Mutating a nanobody against an HNH nuclease domain-containing protein

The target, an HNH nuclease domain-containing protein from Eubacteriales: MEAEFNYDLEGSTSTILETERIVKIRKPNKKIGDNLKLLYGYRCQICGQLIGEEFGSHIVEAHHIDYFVSSLNNDASNQLIVCPNHHSIIHDTNPVFDRRRLLYIYKNGLEQKLILNQHLYKARR

The starting nanobody: QVQLVETGGGLVQAGGSLRLSCAASGNTSGINSMGWYRQAPGKQRELVAAIVIDGSAFYADSVQGRFTISRDNAKNAVYLQMNSLTPEDTAVYFCNALRLGSGSSPDIGIYWGQGTQVTVSS

In silico complex, binder last:
């Protein structure tokens, strides 16, 4: 199923519309994303970088791993904390997240593991 | 090289309470957060509660209001008070610590305890 979806790149409230019918409001749970940012010390889970600290800022975003309309999962198991660079790379290249190995698989065949992971666990086969 | 030692698991009747403890030793400088995770047979390990060095705590929805996490930063210890237990809380509970360095470059340590069984009978 191909669904319309929005990134929550700014961490603000967003509306998700299902392609087969309009659902008034489905909003990301910002508390879960904010808690994950604290858990990882505001570092990117992909590269480990702490960006903006010297300027008094914390530059990371909560990224929803699975945004298809049939997915209503806003809990921690469906979120990653990423820097703006990796968030943009994921947006631009649309890699697949492999739940069995906890890594992104890109269309050019590259695989990218998480440097930080305290909240996601590998799926069983 | 951080070692985590867990205590406090066991068998308890539904409605009862348990208190889990976890102490970190070894190279404990830079521990950013400590927490408790659980895994029931055939299920994914899930975050139960975590506490950051600044004292901020957060909880899975399923335990909110029943469980309380606390931390002794001087001892690098974390505690989980579990009240109003139900059979759905039965799992192996794992202590976890995340050590982070300073600066922009990653200097990361992720440590797990051995796990302690919590069994809640009906």
């Amino acid at each position: 199923m191909e669904a319309e979806f929005n990134y929550d790149l700014e961490g603000s409230t967003s509306t998700i519309l299902e392609t087969e019918r309009i659902v008034k409001i489905r909003k990301p749970n910002k508390k879960i994303g904010d808690n994950l940012k604290l858990l990882y010390g505001y570092r990117c889970q992909i590269c480990g970088q702490l960006i903006g600290e010297e300027f008094g800022s914390h530059i990371v975003e909560a990224h929803h791993i699975d945004y298809f309309v049939s997915s209503l999962n806003n809990d921690a198991s469906n979120q990653l904390i990423v820097c703006p660079n990796h968030h943009s790379i994921i947006h631009d290249t649309n890699p697949v997240f492999d739940r069995r190995r906890l890594l992104y698989i890109y269309k050019n065949g590259l695989e990218q593991k998480l440097i930080l992971n305290q909240h996601l666990y590998k799926a069983r086969r | 090289q951080v070692q985590l030692v867990e205590t406090g698991g066991g068998l308890v009747q539904a409605g009862g309470s348990l208190r889990l403890s976890c102490a970190a030793s070894g190279n404990t400088s830079g521990i950013n957060s400590m927490g408790w995770y659980r895994q029931a047979p055939g299920k994914q390990r899930e975050l139960v509660a975590a506490i950051v060095i600044d004292g901020s705590a957060f909880y899975a929805d399923s335990v909110q209001g029943r469980f309380t996490i606390s931390r002794d930063n001087a001892k690098n210890a974390v505690y989980l008070q579990m009240n109003s237990l139900t059979p759905e809380d039965t799992a192996v509970y794992f202590c976890n610590a995340l050590r982070l360095g300073s600066g922009s470059s990653p200097d990361i340590g992720i440590y797990w305890g051995q796990g302690t069984q919590v069994t809640v009978s009906s």

In the starting model, the binder's CDR1 and CDR2 meet a target helix at Asn35, Leu38 and Leu39. CDR3 reaches target Tyr40 and loop residues including Arg43, Gly48, Leu50, Leu116 and Gln118, while the framework touches target Gln118 and Tyr121. Numbering is sequential along each chain, not Kabat or IMGT. All structures and binding outcomes here are computer predictions, not measurements.

Each variant is built on the current lead and compared with it, beginning with the starting nanobody. Mutations always refer to the binder.

We begin with p.Gly103Thr in CDR3, where the glycine backbone hydrogen-bonds to target Arg43. Introducing it lowers predicted affinity. The model cannot place the variant reliably; possibly a branched side chain restricts a backbone shape that glycine allows.

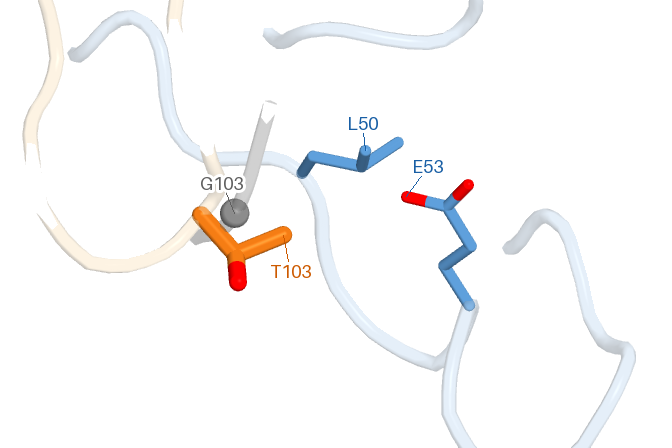
p.Gly103Thr near target Leu50 and Glu53, with the old side chain gray, the new one orange and target residues blue. Only one of the repeated predictions is pictured each time, with dashes for its possible hydrogen bonds; some don't hold up in repeat predictions, and the text doesn't count them.

Next come p.Asn32Ser in CDR1 and p.Ser104Ile in CDR3. Asn32 hydrogen-bonds to the backbone of target Leu38 and Leu39, and Ser104 pairs backbone to backbone with target Leu50. Here is the prediction: binding is down. The pose is uncertain, and either serine's shorter reach or isoleucine's bulk could be responsible.

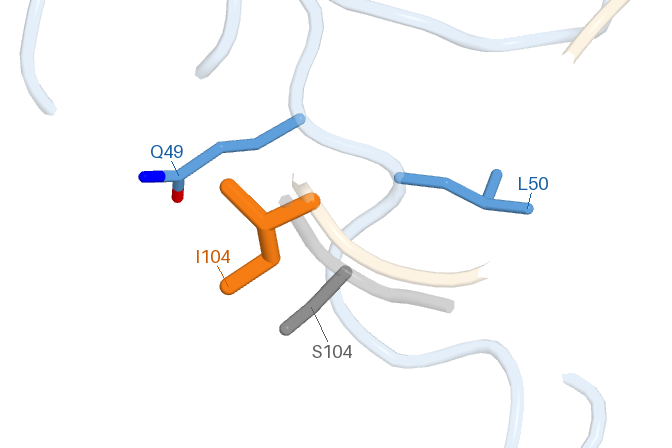
p.Ser104Ile beside target Gln49 and Leu50.

In CDR3, p.Leu100Trp replaces a leucine resting against target Arg43. It weakens predicted binding. No dependable pose emerges, so it is only a guess that the double ring is too large here.

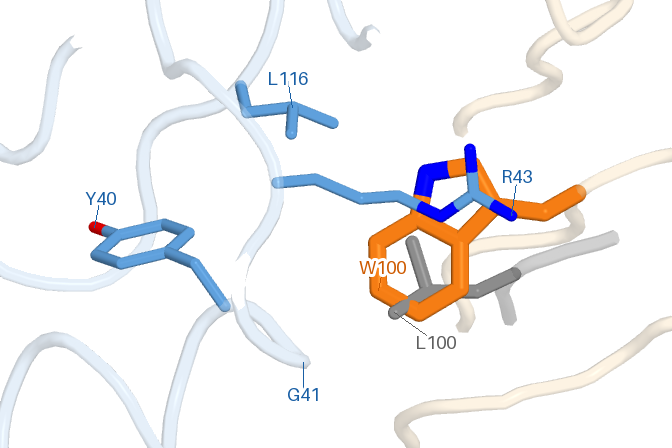
p.Leu100Trp with target Tyr40, Gly41, Arg43 and Leu116.

Another variant combines p.Phe58Thr in CDR2 with p.Leu98His in CDR3. Phe58 lies against target Asn35, and Leu98 against target Tyr40, Leu116 and Gln118. As a result of the pair, predicted affinity is lost. The placement is doubtful. Both mutations make a hydrophobic contact residue more polar, and their effects cannot be separated.

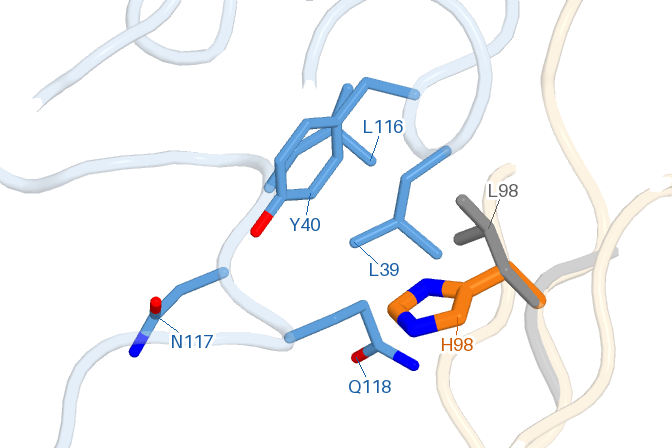
p.Leu98His, overlaid on the earlier pose, with target Leu39, Tyr40, Leu116, Asn117 and Gln118.

The CDR3 mutation p.Asn96Ser shortens a side chain that hydrogen-bonds to target Gln118. Following it, the nanobody is expected to bind more weakly. Its pose is unsettled, but serine may simply fall short of the glutamine.

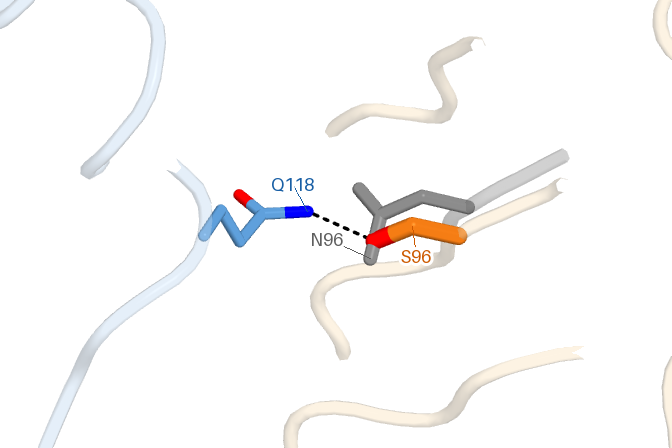
p.Asn96Ser and target Gln118.

With p.Gly101Ser, CDR3 gains a side chain where the backbone hydrogen-bonds to target Arg43. In simulations, this variant is predicted to bind less favorably than the current lead. There is no trustworthy pose to inspect, though this bond may depend on glycine's flexibility.

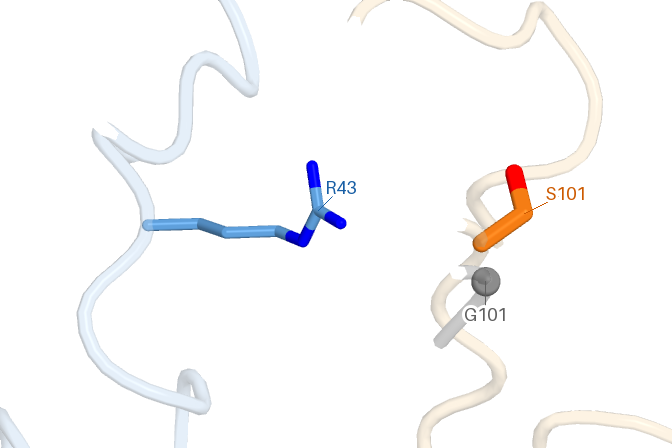
p.Gly101Ser and target Arg43.

Back at the leucine against target Arg43, we have p.Leu100Phe. Introducing it raises predicted affinity, and this variant becomes the current lead. The ring touches target Tyr40, Gly41 and Leu116 as well as Arg43. A single flat ring seems to cover a surface that leucine underfills and tryptophan may overcrowd.

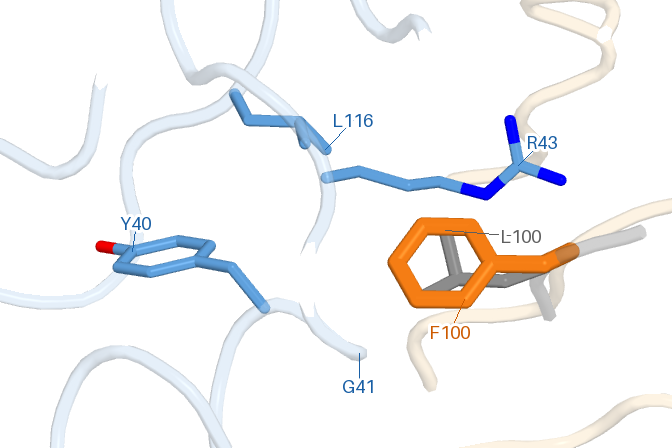
p.Leu100Phe with target Tyr40, Gly41, Arg43 and Leu116, the old binder overlaid on the new pose.

Further along CDR3, p.Ile108Gln changes a residue that sits against target Ile115 and Leu116. The computed call: binding is sharply down. The model finds no convincing arrangement. A polar amide is probably a poor partner for those hydrocarbon side chains.

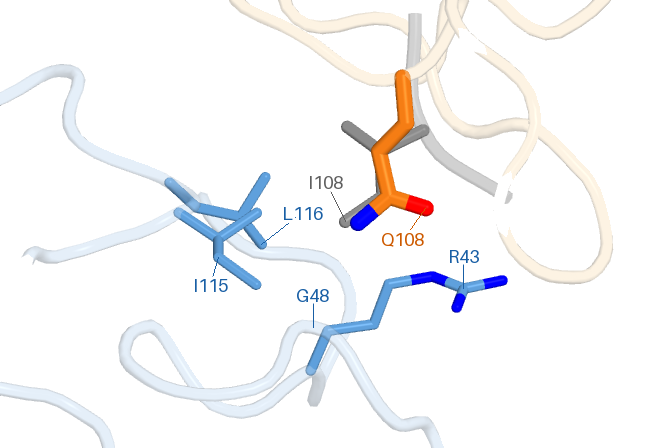
p.Ile108Gln with target Arg43, Gly48, Ile115 and Leu116.

In CDR2, p.Val52Ala trims a valine touching target Leu38. It greatly strengthens predicted binding and is carried forward. The pose shifts, and Ala52 meets both target Leu38 and Leu39. Binder Asn32 loses its hydrogen bonds to their backbone, but binder Ser33 now packs against target Leu39 and bonds to its backbone, and binder Tyr37 bonds to the backbone of target Asn117. The smaller side chain likely lets the nanobody settle better against the helix.

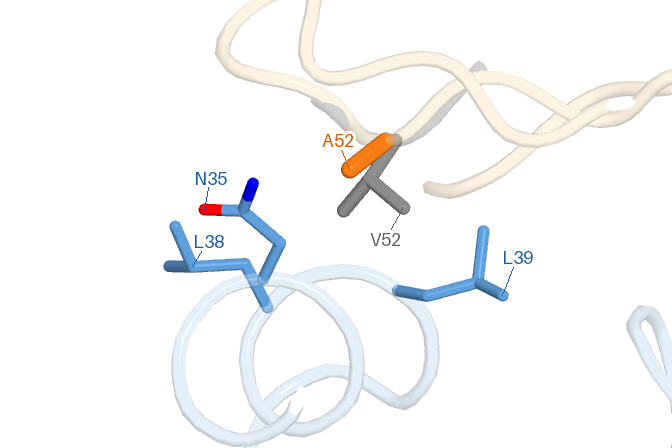
p.Val52Ala with target Asn35, Leu38 and Leu39, the old binder overlaid on the new pose.

Now take p.Ile51Val in CDR2 with p.Ile108Val in CDR3. Ile51 only grazes target Leu39, while Ile108 now contacts target Arg43 and Leu116. As a result of these mutations, predicted affinity falls. Val51 has no consistent contact, and Val108 keeps only Leu116. Binder Asp54 also loses target Leu38, and binder Ser56 its hydrogen bond to target Asn35. Either shortening could loosen the fit.

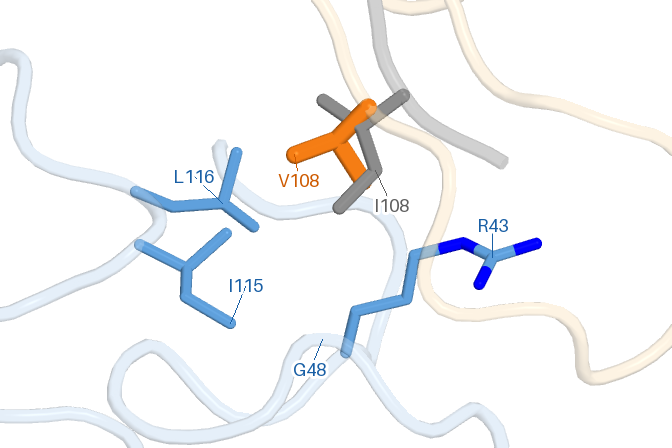
p.Ile108Val with target Arg43, Gly48, Ile115 and Leu116.

The next pair is p.Asp54Phe in CDR2 and p.Phe100Ile in CDR3. Asp54 leans on target Leu38, and Phe100 covers target Tyr40, Gly41, Arg43 and Leu116. Following both changes, the nanobody is predicted to bind much more weakly, with no reliable pose. Losing the ring at 100 is a plausible cause, but so is added bulk at 54.

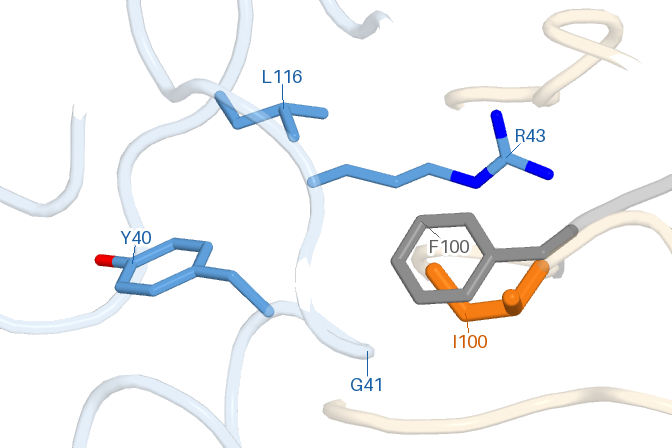
p.Phe100Ile with target Tyr40, Gly41, Arg43 and Leu116.

With p.Ile51Arg, a long, charged side chain replaces the CDR2 isoleucine that brushes target Leu39. In simulations, this variant is predicted to bind far less favorably than the current lead. Arg51 still only brushes Leu39. Binder Tyr37 gains packing on target Gln118, but binder Ala50, Asp54 and Phe58 lose target Gln118, Leu38 and Asn35, respectively. The effect looks indirect, perhaps through a disturbed CDR2.

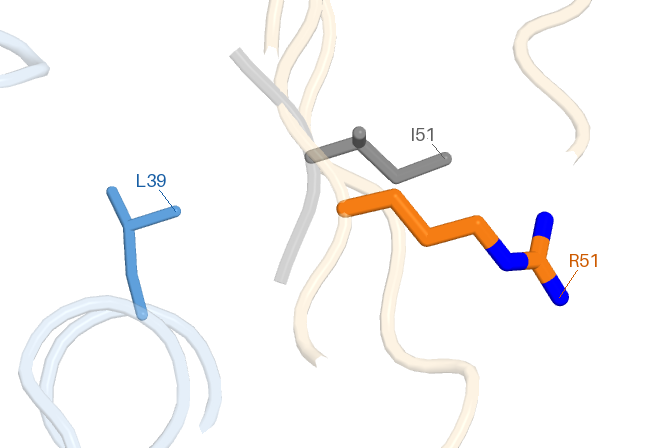
p.Ile51Arg and target Leu39.

Then come p.Asp54Asn in CDR2 and p.Pro106Glu in CDR3, whose original residues touch target Leu38 and Gly48, respectively. Introducing them raises predicted affinity, and both join the current lead. Asn54 keeps Leu38 and adds a hydrogen bond to target Asn35, while Glu106 makes no lasting contact. Binder Ser33 gains a hydrogen bond to target Gln118, and binder Phe58 and Asp61 pick up target His119 and Tyr121, respectively. An amide can donate hydrogen bonds where aspartate cannot, which may help, but neither mutation is tested alone.

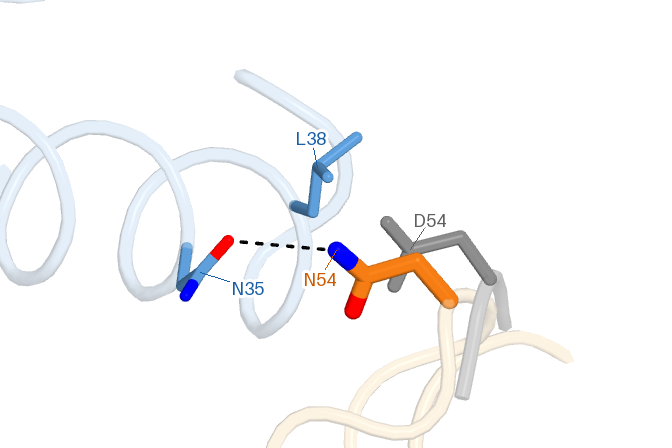
p.Asp54Asn with target Asn35 and Leu38.

Within CDR3, p.Glu106Asp accompanies p.Ile108Val. Glu106 has no regular partner, and Ile108 now rests on target Arg43 and Gly48. The prediction for this pair: binding is down. Asp106 is likewise unengaged, and Val108 retains only Arg43. Both variants containing Val108 lose packing there, which suggests isoleucine's length matters, although each carries a second mutation.

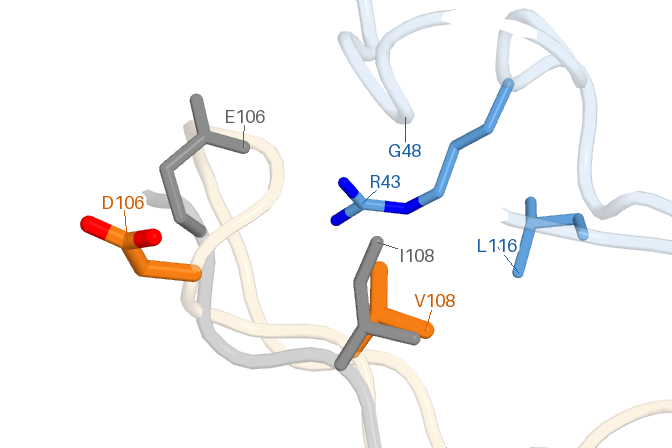
p.Ile108Val and p.Glu106Asp with target Arg43, Gly48 and Leu116, the old binder overlaid on the new pose.

In CDR2, p.Ala50Gly removes a methyl group that contacts target Gln118. It strengthens predicted binding and is kept. Gly50 only skims target Leu39 and Gln118, so the contacts do not explain the gain. Extra room for neighboring residues is one possibility.

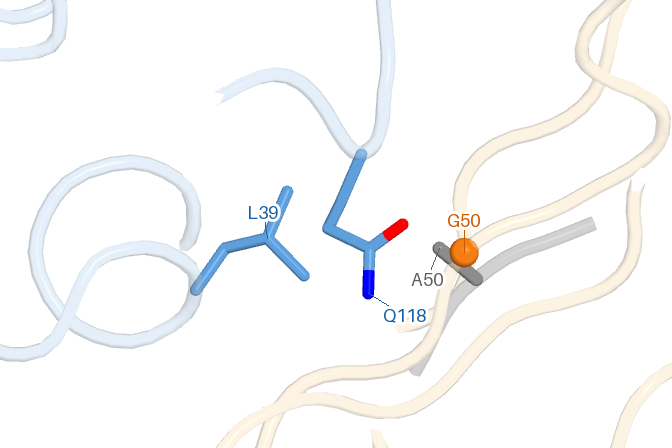
p.Ala50Gly with target Leu39 and Gln118.

In CDR1, p.Ser33Leu comes with p.Gly35Asn. Ser33 sits against target Leu39 and hydrogen-bonds to its backbone, and Gly35 lightly touches target Gln118. As a result of the pair, predicted affinity drops steeply, and the pose becomes uncertain. Leucine lacks the hydroxyl, and both replacements add bulk, so either could be at fault.

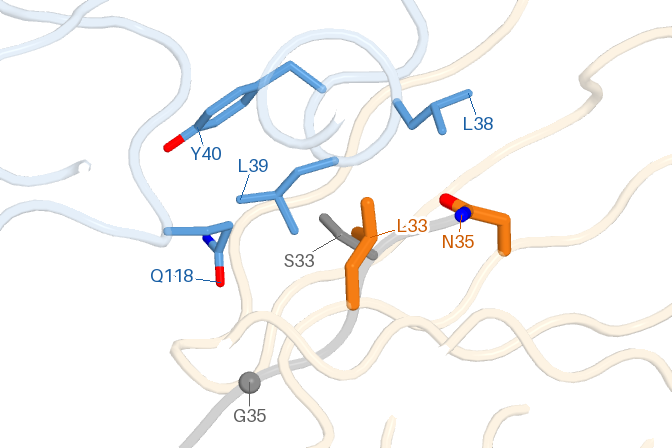
p.Ser33Leu and p.Gly35Asn with target Leu38, Leu39, Tyr40 and Gln118.

Returning to CDR2, p.Ala52Tyr puts a ring where alanine meets target Leu38 and Leu39. Following it, the nanobody is expected to bind far more weakly. No credible pose is found, but alanine outperforming both valine and tyrosine suggests that space is tight.

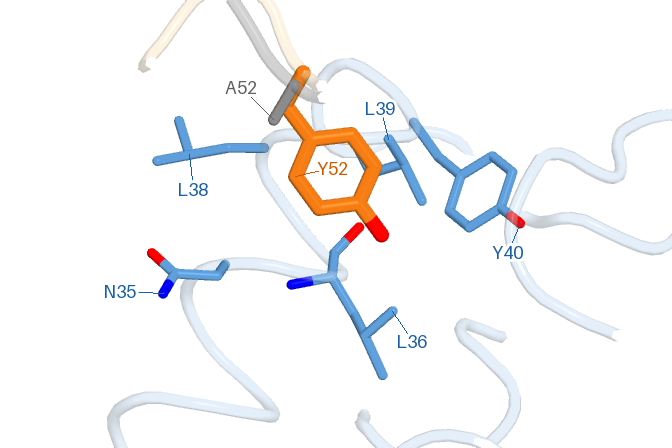
p.Ala52Tyr, overlaid on the earlier pose, with target Asn35, Leu36, Leu38, Leu39 and Tyr40.

Also in CDR2, p.Ser56Gly changes a serine that touches and hydrogen-bonds to target Asn35. In simulations, this variant is expected to bind less favorably than the current lead. Gly56 has no stable contact, and binder Asn54 loses its own bond to Asn35. The two polar side chains appear to hold that residue cooperatively.

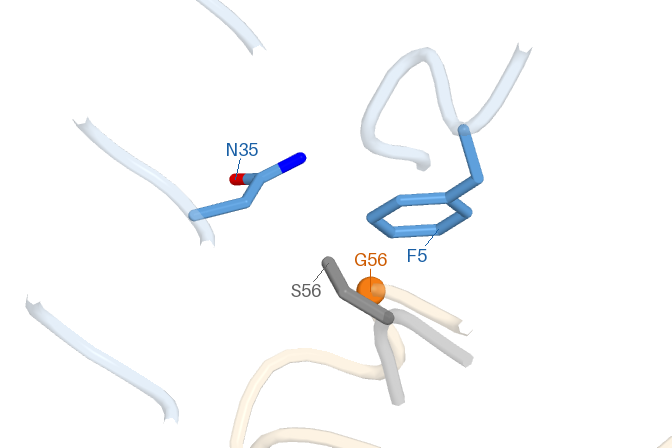
p.Ser56Gly with target Phe5 and Asn35.

The best design overall carries p.Ala50Gly, p.Val52Ala, p.Asp54Asn, p.Leu100Phe and p.Pro106Glu. It is predicted to bind far better than the starting nanobody, with a confidently modelled interface.

Its sequence is: QVQLVETGGGLVQAGGSLRLSCAASGNTSGINSMGWYRQAPGKQRELVAGIAINGSAFYADSVQGRFTISRDNAKNAVYLQMNSLTPEDTAVYFCNALRFGSGSSEDIGIYWGQGTQVTVSS

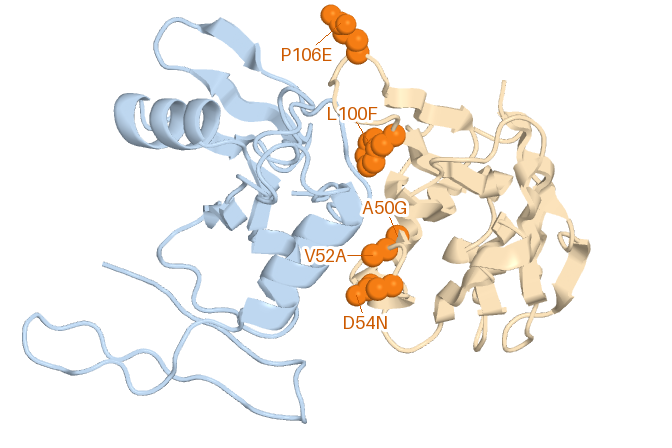
The whole final complex, with the target pale blue, the binder pale orange and side chains that differ from the start as orange spheres.

So what does this target want? Around its Leu38, Leu39 and Gln118, the predictions favor small binder residues: alanine at 52, glycine at 50 and probably serine at 33. Target Asn35 suits the hydrogen-bonding pair Asn54 and Ser56, with binder Phe58 alongside, and target Gln118 suits binder Asn96, with Leu98 packed against it. Around target Arg43, the predictions favor phenylalanine at 100, isoleucine at 108 and glycines at 101 and 103.

The framework also contributes modelled contacts, though none is tested by mutation. Binder Tyr37, Gln44 and Asp61 hydrogen-bond to target Asn117, Lys122 and Tyr121, respectively, and binder Leu47 lies along target Gln118 to Leu120. Binder Arg38 sits near target Arg124, a possible repulsion.

The predictions argue against bulk at 52, tryptophan at 100, arginine at 51, glutamine at 108, and trimming the hydrogen-bonding side chains at 56 and 96.